Fitting an antibody to a YdaS family helix-turn-helix protein

A surface that mixes greasy side chains, exposed backbone and charges of both signs asks a binder to cover the nonpolar parts without stranding the polar ones. That was the problem posed by this site on a YdaS family helix-turn-helix protein from Burkholderiales. All structures and outcomes here were computed rather than measured, and real binding may differ.

The target sequence: MTNALHRAIAACDGAGALASAIGVSVQRLSNWRTRGIPTDVCPLIERATRERGKPVLCEELRPDVLWSVLRQAGPMSVPTAADQVERRAA

The starting antibody Fv: VH: EVQLVESGGGLVQPGGSLRLSCAASGFTFSDYSIHWVRQAPGKGLEWVARINPDSGSTRYADSVKGRFTISADTSKNTAYLQMNSLRAEDTAVYYCSRWDFDYPGPADVWGQGTLVTVSS VL: DIQMTQSPSSLSASVGDRVTITCRASQDIFFLVAWYQQKPGKAPKLLIYSAFSRASGVPSRFSGSRSGTDFTLTISSLQPEDFATYYCQQYFSPPSTFGQGTKVEIK

Predicted starting complex, target first:
């Protein structure tokens, strides 16, 4: 978690740039270093880092969360009983 | 007691200008993104612009880019929307809202709205 | 830009009915969807965020669910005060976009 957040900051060339990209204050981003990254923020960080060509995935940011459930299938969005296969960071 | 209050709406001719204000109280202004969302009469919601008051970072919808400017004065806890080159399709109620990204939820507080009418 | 396609555009229901409103995203947005209630002449009010979570003070009859890129707001037992227009919103990718709205009329 802490390592993944540092990698996300580096991917965006600084905490200020990451904070701006995902629409939060630098102070709030700094609080995540001690309080942990909110689950709801992880997709925003993944998007921002991916836009920089150095993706840091939700699974790296919060490995305790079952991201296979929270990710969606591509064009097959018809409701089903089965969820997505768990995705890996790399 | 968290509040956002819009002002500055009115009637303006096409090509004219208006400046809207969004006065904030009851929360730490620099901790939130401030957004403008508009609603044309009888229509849905359209996001217009946002500012992060701590950094001054801004974003705009393509429909207003180059014509509208969002700004903030942290000493007054107020955000502004400068609207230039107004068109009839800009007629709407303009809401300001705050968006909390420490817990990335959407707009949890909205102002009452201010009406902008662009008509000859 | 990510489109949010909302259905139905309007519906009419009786007090006590179960009401379901659907919003489909044009691409993957994870769970970053909100639902708003707007009564005539009033600002929107946040009901649901992160697809599933009720905002503070929102009655438990309001719930959200997701299947892929289809998101659903459910009102389990419609009350007279629930007459309003409802909007979904994605806040995953700029620009944030809203569905066109669903007007709920009480018979």
């Amino acid at each position: 978690m802490t390592n993944a957040l540092h990698r996300a900051i580096a991917a965006c060339d600084g905490a200020g740039a990451l904070a701006s990209a995902i629409g939060v204050s630098v102070q709030r981003l700094s609080n995540w270093r001690t309080r942990g990254i909110p689950t709801d923020v992880c997709p925003l960080i993944e998007r921002a880092t991916r836009e920089r060509g150095k993706p840091v995935l939700c699974e790296e940011l919060r490995p305790d969360v079952l991201w296979s459930v929270l990710r969606q299938a591509g064009p097959m969005s018809v409701p089903t009983a089965a969820d997505q296969v768990e995705r890996r960071a790399a | 007691e968290v509040q956002l209050v819009e002002s500055g709406g009115g009637l303006v001719q096409p090509g004219g200008s208006l400046r809207l204000s969004c006065a904030a109280s009851g929360f730490t202004f620099s901790d939130y993104s401030i957004h403008w969302v508009r609603q044309a009469p009888g229509k849905g919601l359209e996001w217009v612009a946002r500012i992060n008051p701590d950094s001054g970072s801004t974003r705009y919808a393509d429909s207003v880019k180059g014509r509208f400017t969002i700004s903030a004065d942290t000493s007054k806890n107020t955000a502004y929307l400068q609207m230039n080159s107004l068109r009839a399709e800009d007629t709407a109620v303009y809401y300001c809202s705050r968006w909390d990204f420490d817990y990335p939820g959407p707009a949890d507080v909205w102002g009452q709205g201010t009406l902008v009418t662009v008509s000859s | 830009d990510i489109q949010m396609t909302q259905s139905p555009s309007s519906l009419s229901a009786s007090v006590g009915d179960r009401v379901t409103i659907t919003c489909r995203a044009s691409q993957d947005i994870f769970f970053l969807v909100a639902w708003y209630q707007q009564k005539p002449g009033k600002a929107p009010k946040l009901l649901i965020y992160s697809a599933f979570s009720r905002a503070s003070g929102v009655p438990s009859r309001f719930s959200g669910s997701r299947s892929g890129t289809d998101f659903t707001l459910t009102i389990s037992s419609l009350q007279p005060e629930d007459f309003a227009t409802y909007y979904c919103q994605q806040y995953f990718s700029p620009p944030s976009t809203f569905g066109q709205g669903t007007k709920v009329e009480i018979k």

Numbering runs sequentially along each chain. Antibody residues carry HC or LC for heavy or light chain, and unlabelled residues belong to the target. Each variant was compared with the reference, the best design up to that point.

LC F31G + A51L changed two loops at once. LC Phe31 had rested against Thr39, Asp40, Pro43, Trp67 and Leu70, while LC Ala51 had no steady contact. Scoring suggested much poorer binding. The pose shifted, and both new residues only grazed Leu70. Losing the ring probably left a hollow, though the leucine may have shared the blame.

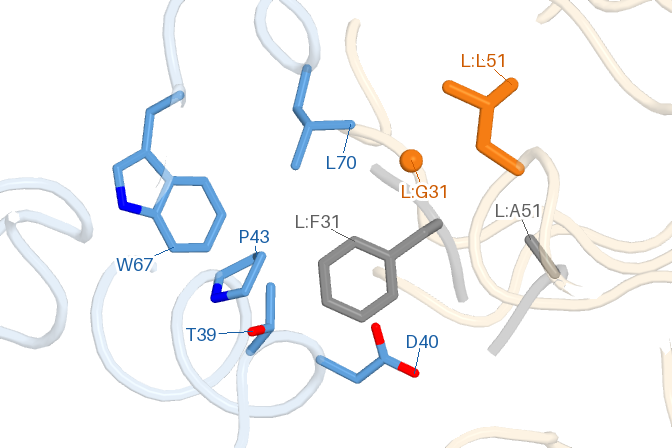
LC F31G + A51L near Thr39, Asp40, Pro43, Trp67 and Leu70, with old side chains gray, new ones orange and target residues blue. Only one of the repeated predictions is pictured each time, with dashes for its possible hydrogen bonds; the text counts only contacts that most of the models share.

LC F30R replaced a CDR-L1 ring that lay against Pro43, Cys58 and Arg71. With arginine introduced, binding was predicted to weaken sharply. It kept Pro43 but sat close to Arg71, and the pose moved, breaking contacts with Gln72. Charge repulsion and lost nonpolar surface were the likely costs.

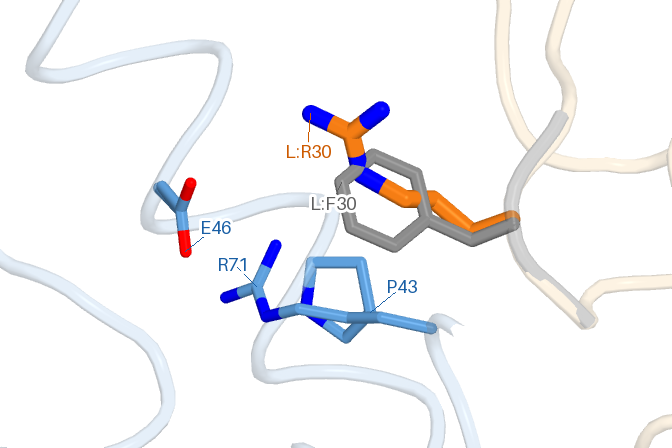
LC F30R near Pro43, Glu46 and Arg71, with the old binder laid onto the new pose.

HC D102G + LC F30W changed that same ring along with a CDR-H3 aspartate, which had salt-bridged to Arg28 and hydrogen-bonded to Trp32. The variant gave a predicted affinity gain and became the reference. LC Trp30 kept the old ring's partners and added Trp67, while HC Gly102 merely brushed Asp40, and contacts with Gln72 were lost. The broader ring plausibly covered more nonpolar surface, but neither swap was tested alone.

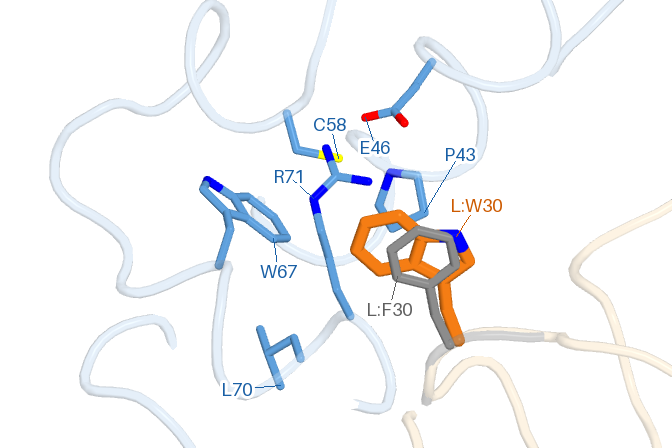
LC F30W among Pro43, Glu46, Cys58, Trp67, Leu70 and Arg71, with the old binder laid onto the new pose.

LC S50K lengthened a CDR-L2 residue that hydrogen-bonded to Asp40. The model indicated a weaker interface. Lysine did form a salt bridge with Asp40, but the pose shifted and LC Leu32 lost its contact there. The long side chain may have disturbed a spot that serine already fitted.

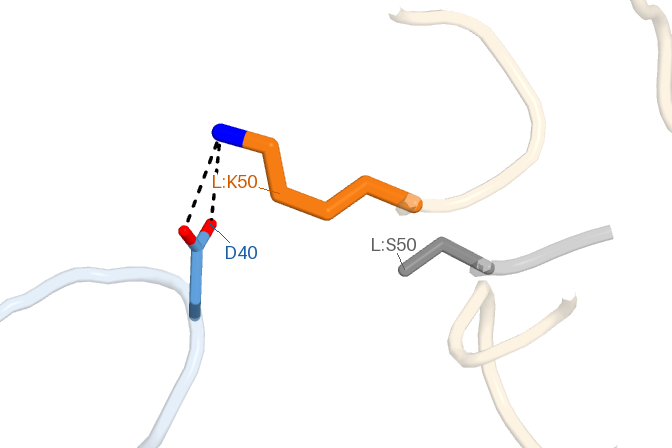
LC S50K beside Asp40.

HC D100E added a methylene to a CDR-H3 residue salt-bridged to Arg28. The swap lowered predicted affinity. The bridge survived and new contacts appeared around Ile22, Gly23 and Ser25, but HC Phe101 came away from Leu44. Perhaps the extra length nudged the loop out of place.

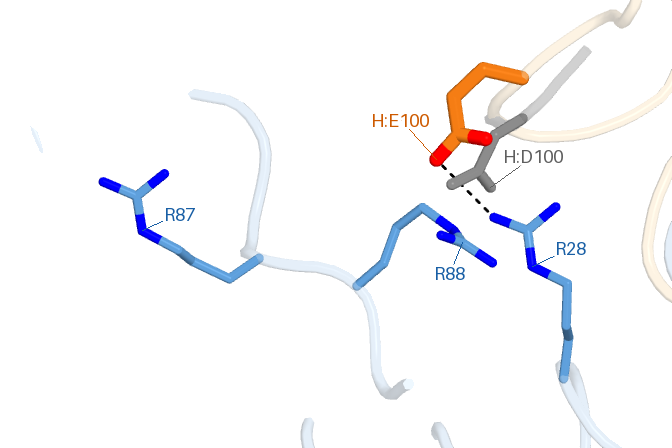
HC D100E with Arg28, Arg87 and Arg88.

HC F101W enlarged the neighboring ring, which touched Gly23, Val24, Val41 and Leu44. Scoring suggested essentially unchanged binding, so the reference stood. In a shifted pose, tryptophan held all those partners except Gly23. Either aromatic seemed able to cover this surface.

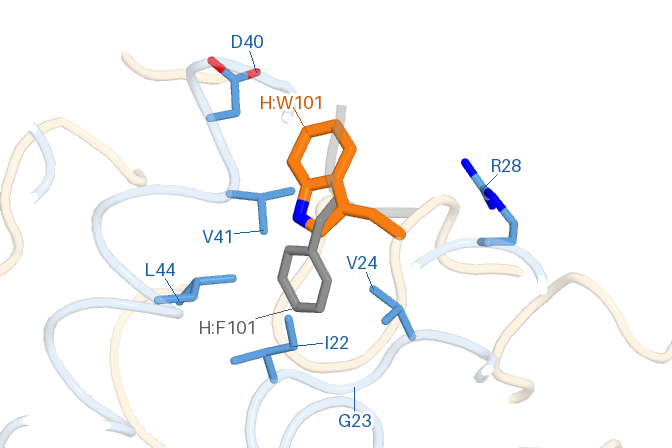
HC F101W near Gly23, Val24, Val41 and Leu44.

HC S33T + P104E altered a CDR-H1 serine hydrogen-bonded to the Gly23 backbone and a CDR-H3 proline that had no steady contact in the reference. Binding was expected to weaken with this pair. Threonine lost the hydrogen bond, glutamate found no lasting partner, and the shifted pose pulled HC Phe101 and LC Leu32 off Leu44. Either swap could have been responsible.

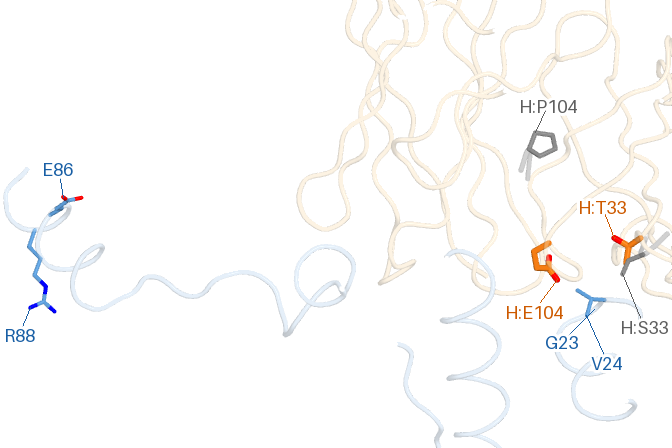
HC S33T + P104E with Gly23, Val24, Glu86 and Arg88.

HC D31I replaced a CDR-H1 aspartate that by then only skimmed Ser25, Gln27 and Arg28. The result was a predicted affinity gain, and the swap was carried forward. Isoleucine leaned on Gln27, and its backbone hydrogen-bonded to Ser25. An underused charge, which is costly to strip of water, had apparently been traded for a better fit.

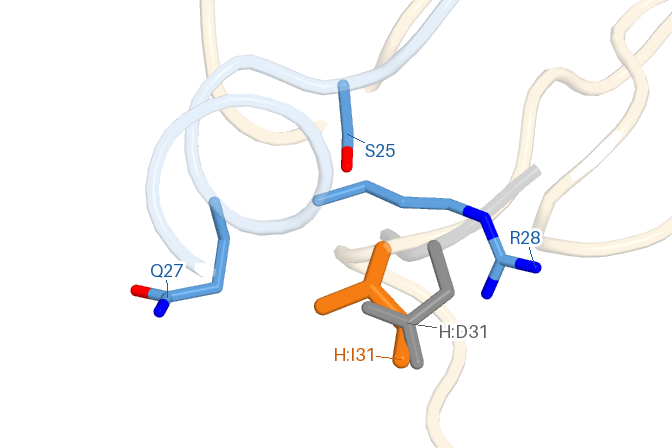
HC D31I beside Ser25, Gln27 and Arg28.

LC A51Y put a large ring at a CDR-L2 position with no steady target contact. The model reported a much weaker interface. Tyrosine reached Pro79 and LC Tyr91 gained a hydrogen bond to Asp40, but LC Trp30 lost Leu70. Bulk here may have crowded CDR-L1, which would also fit the earlier variant containing leucine.

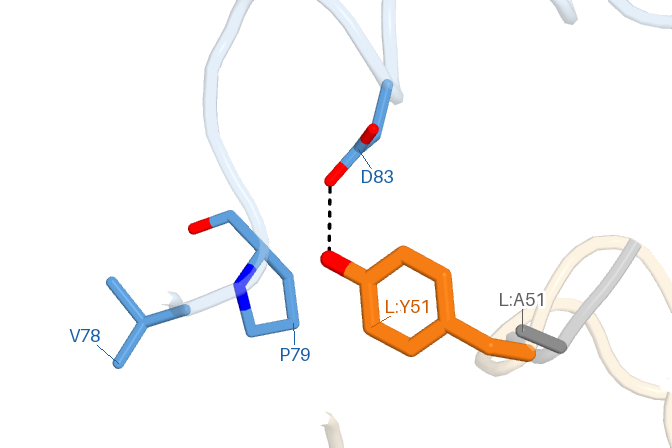
LC A51Y near Val78, Pro79 and Asp83.

LC F52I changed the next residue along, whose ring scarcely reached Pro79. Predicted affinity stayed about level, and the swap was not kept. Isoleucine settled against Val78 and Pro79, while the pose shifted and HC Asn52 lost its hydrogen bond to the Val24 backbone. Gain and loss may have cancelled.

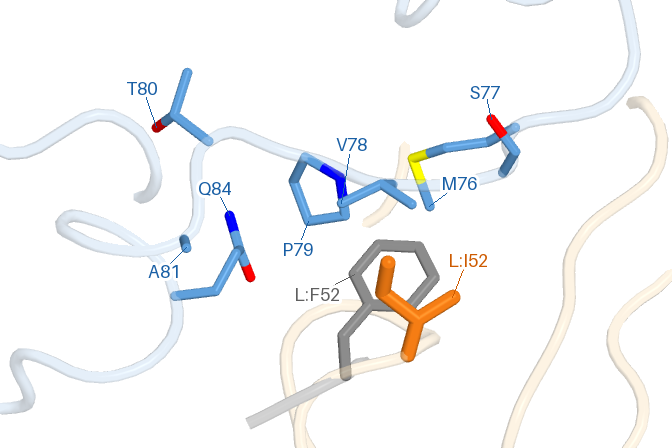
LC F52I alongside the target stretch from Met76 to Ala81, and Gln84.

HC S33R + G102D replaced the serine bonded to Gly23 and restored aspartate where glycine lightly touched Pro38 and Val41. Scoring pointed to far poorer binding. The Arg28 salt bridge returned, but arginine hardly met Gly23, the pose shifted, and HC Ile31 lost Ser25 and Gln27. The bridge evidently could not rescue the pair, though each swap's share remained unknown.

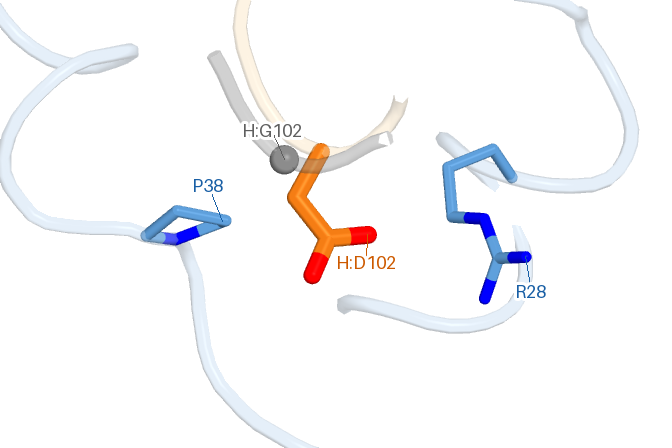
HC G102D with Arg28 and Pro38.

HC S33W changed that Gly23-bonded serine on its own. With tryptophan in place, binding was predicted to weaken. The ring covered Ser20, Gly23 and Val24 and hydrogen-bonded to the Val24 backbone, yet HC Ile31, HC Asn52 and HC Asp54 all lost contacts. As in the other variants at this position, a larger residue seemed to displace a well-placed hydroxyl.

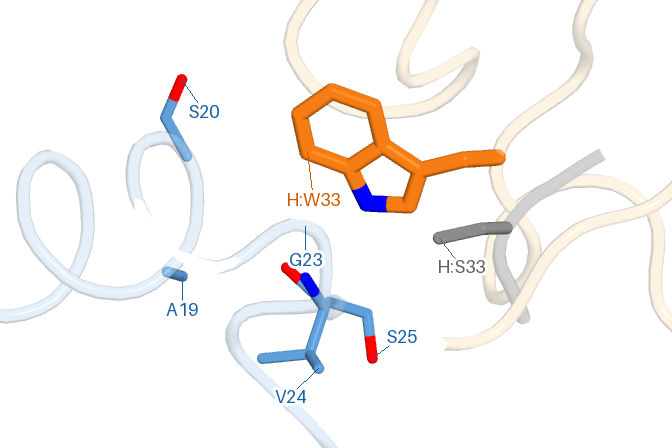
HC S33W near Ser20, Gly23, Val24 and Ser25.

LC L32W enlarged a CDR-L1 leucine that sat against Asp40 and Leu44. The variant showed a large predicted affinity loss. The complex could not be modelled with confidence, so no new contacts could be read. The ring may simply have been too big.

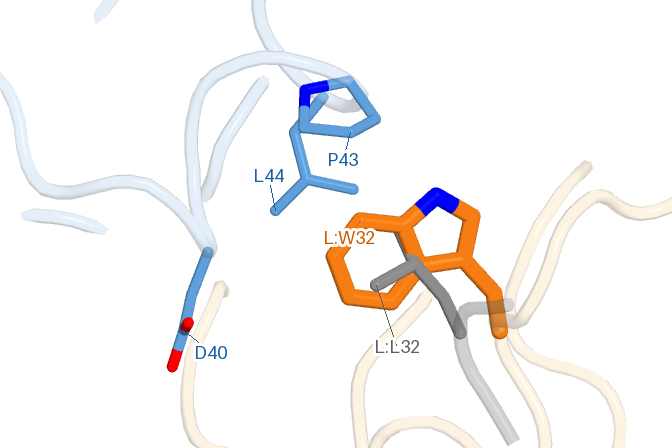
LC L32W with Asp40, Pro43 and Leu44.

HC Y103W replaced a CDR-H3 tyrosine that made only glancing contact with Arg28 and Asp40. According to the model, the interface weakened greatly. Tryptophan lay on Gly23, and its backbone hydrogen-bonded to that of Ile22. These added contacts did not explain the loss, although accommodating the ring might have strained the loop.

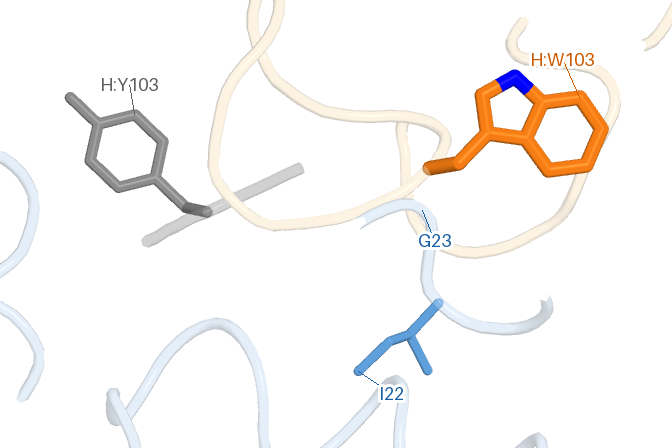
HC Y103W near Ile22 and Gly23, with the old binder laid onto the new pose.

LC F31M exchanged the ring touching Asp40, Pro43, Trp67 and Leu70 for a flexible chain. This left predicted affinity about the same, and phenylalanine stayed. Methionine contacted Thr39, Pro43 and Leu70, and LC Leu32 picked up Pro43. Taken with the glycine variant, this suggested that nonpolar bulk mattered more here than aromaticity.

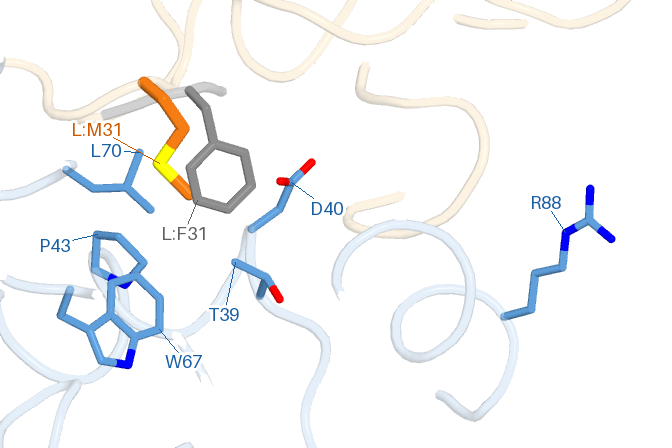
LC F31M among Thr39, Asp40, Pro43, Trp67 and Leu70.

LC L32E put a negative charge in place of the leucine against Asp40 and Leu44. Scoring suggested far poorer binding. No reliable pose emerged, but a carboxylate would plausibly repel Asp40 and make a poor partner for Leu44.

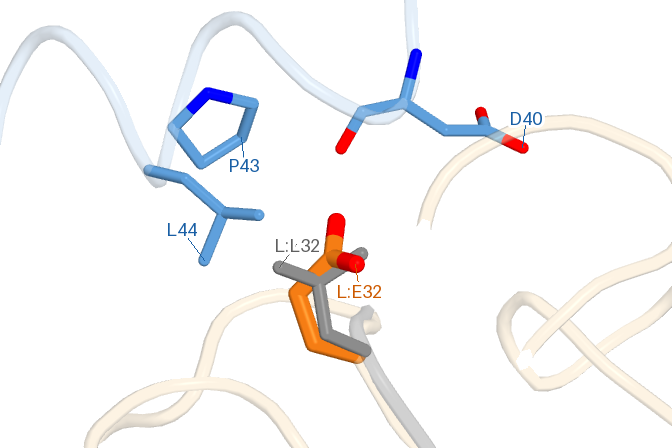
LC L32E near Asp40, Pro43 and Leu44, with the variant laid onto the earlier design's pose.

LC L32K placed a positive charge at the same leucine, next to Asp40 and Leu44. Binding was expected to fall steeply, and again the model could not place the antibody with confidence. Since both charges and a large ring had fared badly, the position probably needed leucine's size as well as its nonpolar character.

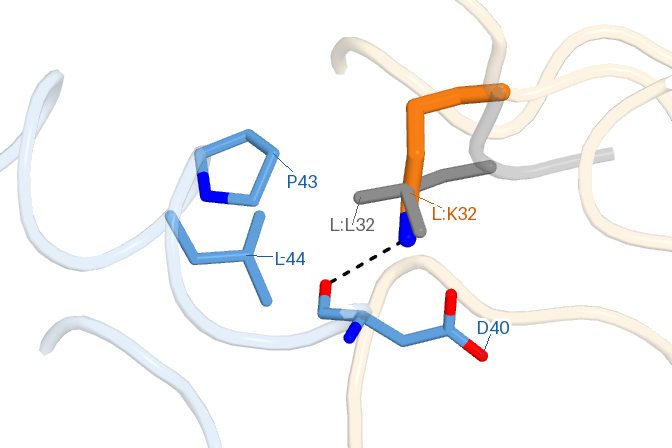
LC L32K with Asp40, Pro43 and Leu44.

HC Y103G removed the tyrosine side chain that grazed Arg28 and Asp40. The variant brought a predicted affinity gain and became the reference. Glycine made no steady contact. The pose shifted, HC Asn52 traded its hydrogen bond to Val24 for packing against it, and LC Gly68 lost a backbone bond to Ala73. The contacts gave no clear explanation, but relief of crowding would fit both this result and the tryptophan one.

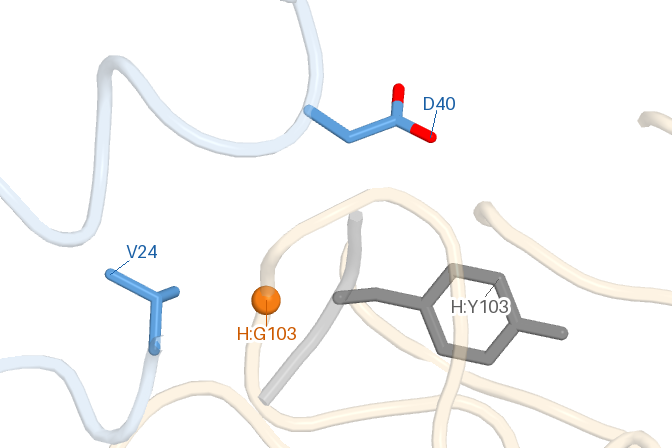
HC Y103G with Val24 and Asp40.

That variant was the best overall, carrying HC D31I + D102G + Y103G and LC F30W. It had a confidently modelled interface and far better predicted binding than the starting antibody.

The final sequence: VH: EVQLVESGGGLVQPGGSLRLSCAASGFTFSIYSIHWVRQAPGKGLEWVARINPDSGSTRYADSVKGRFTISADTSKNTAYLQMNSLRAEDTAVYYCSRWDFGGPGPADVWGQGTLVTVSS VL: DIQMTQSPSSLSASVGDRVTITCRASQDIWFLVAWYQQKPGKAPKLLIYSAFSRASGVPSRFSGSRSGTDFTLTISSLQPEDFATYYCQQYFSPPSTFGQGTKVEIK

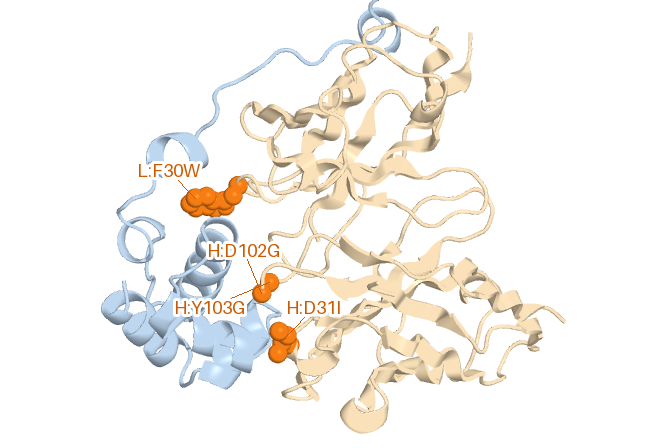
The whole final complex, with the target pale blue, the binder pale orange and side chains that differ from the start as orange spheres.

For this target, the predictions favor nonpolar cover from CDR-L1 over the helical patch around Pro43, Leu44, Trp67 and Leu70. That means an aromatic at LC 30, phenylalanine or methionine at LC 31, and leucine at LC 32. Beside them, serine at LC 50 suits Asp40, and alanine is preferred at LC 51.

Along the stretch from Ser20 to Gln27, the predictions favor serine at HC 33 for the Gly23 backbone and isoleucine at HC 31 against Gln27. CDR-H3, which ended with no steady contacts, did best with aspartate kept at HC 100 and glycines at HC 102 and HC 103, the former gained only in a paired swap. CDR-H2 hydrogen bonds, LC Phe92 against Pro43 and Arg47, and LC framework contacts with the target's tail also carried the modelled interface, but those positions went untested.

The things to avoid are positive charge facing Arg71, either charge or a large ring at LC 32, and added bulk at HC 33, HC 103 or LC 51. A new salt bridge or hydrogen bond was no guarantee of better predicted binding, especially when neighboring contacts were lost along the way.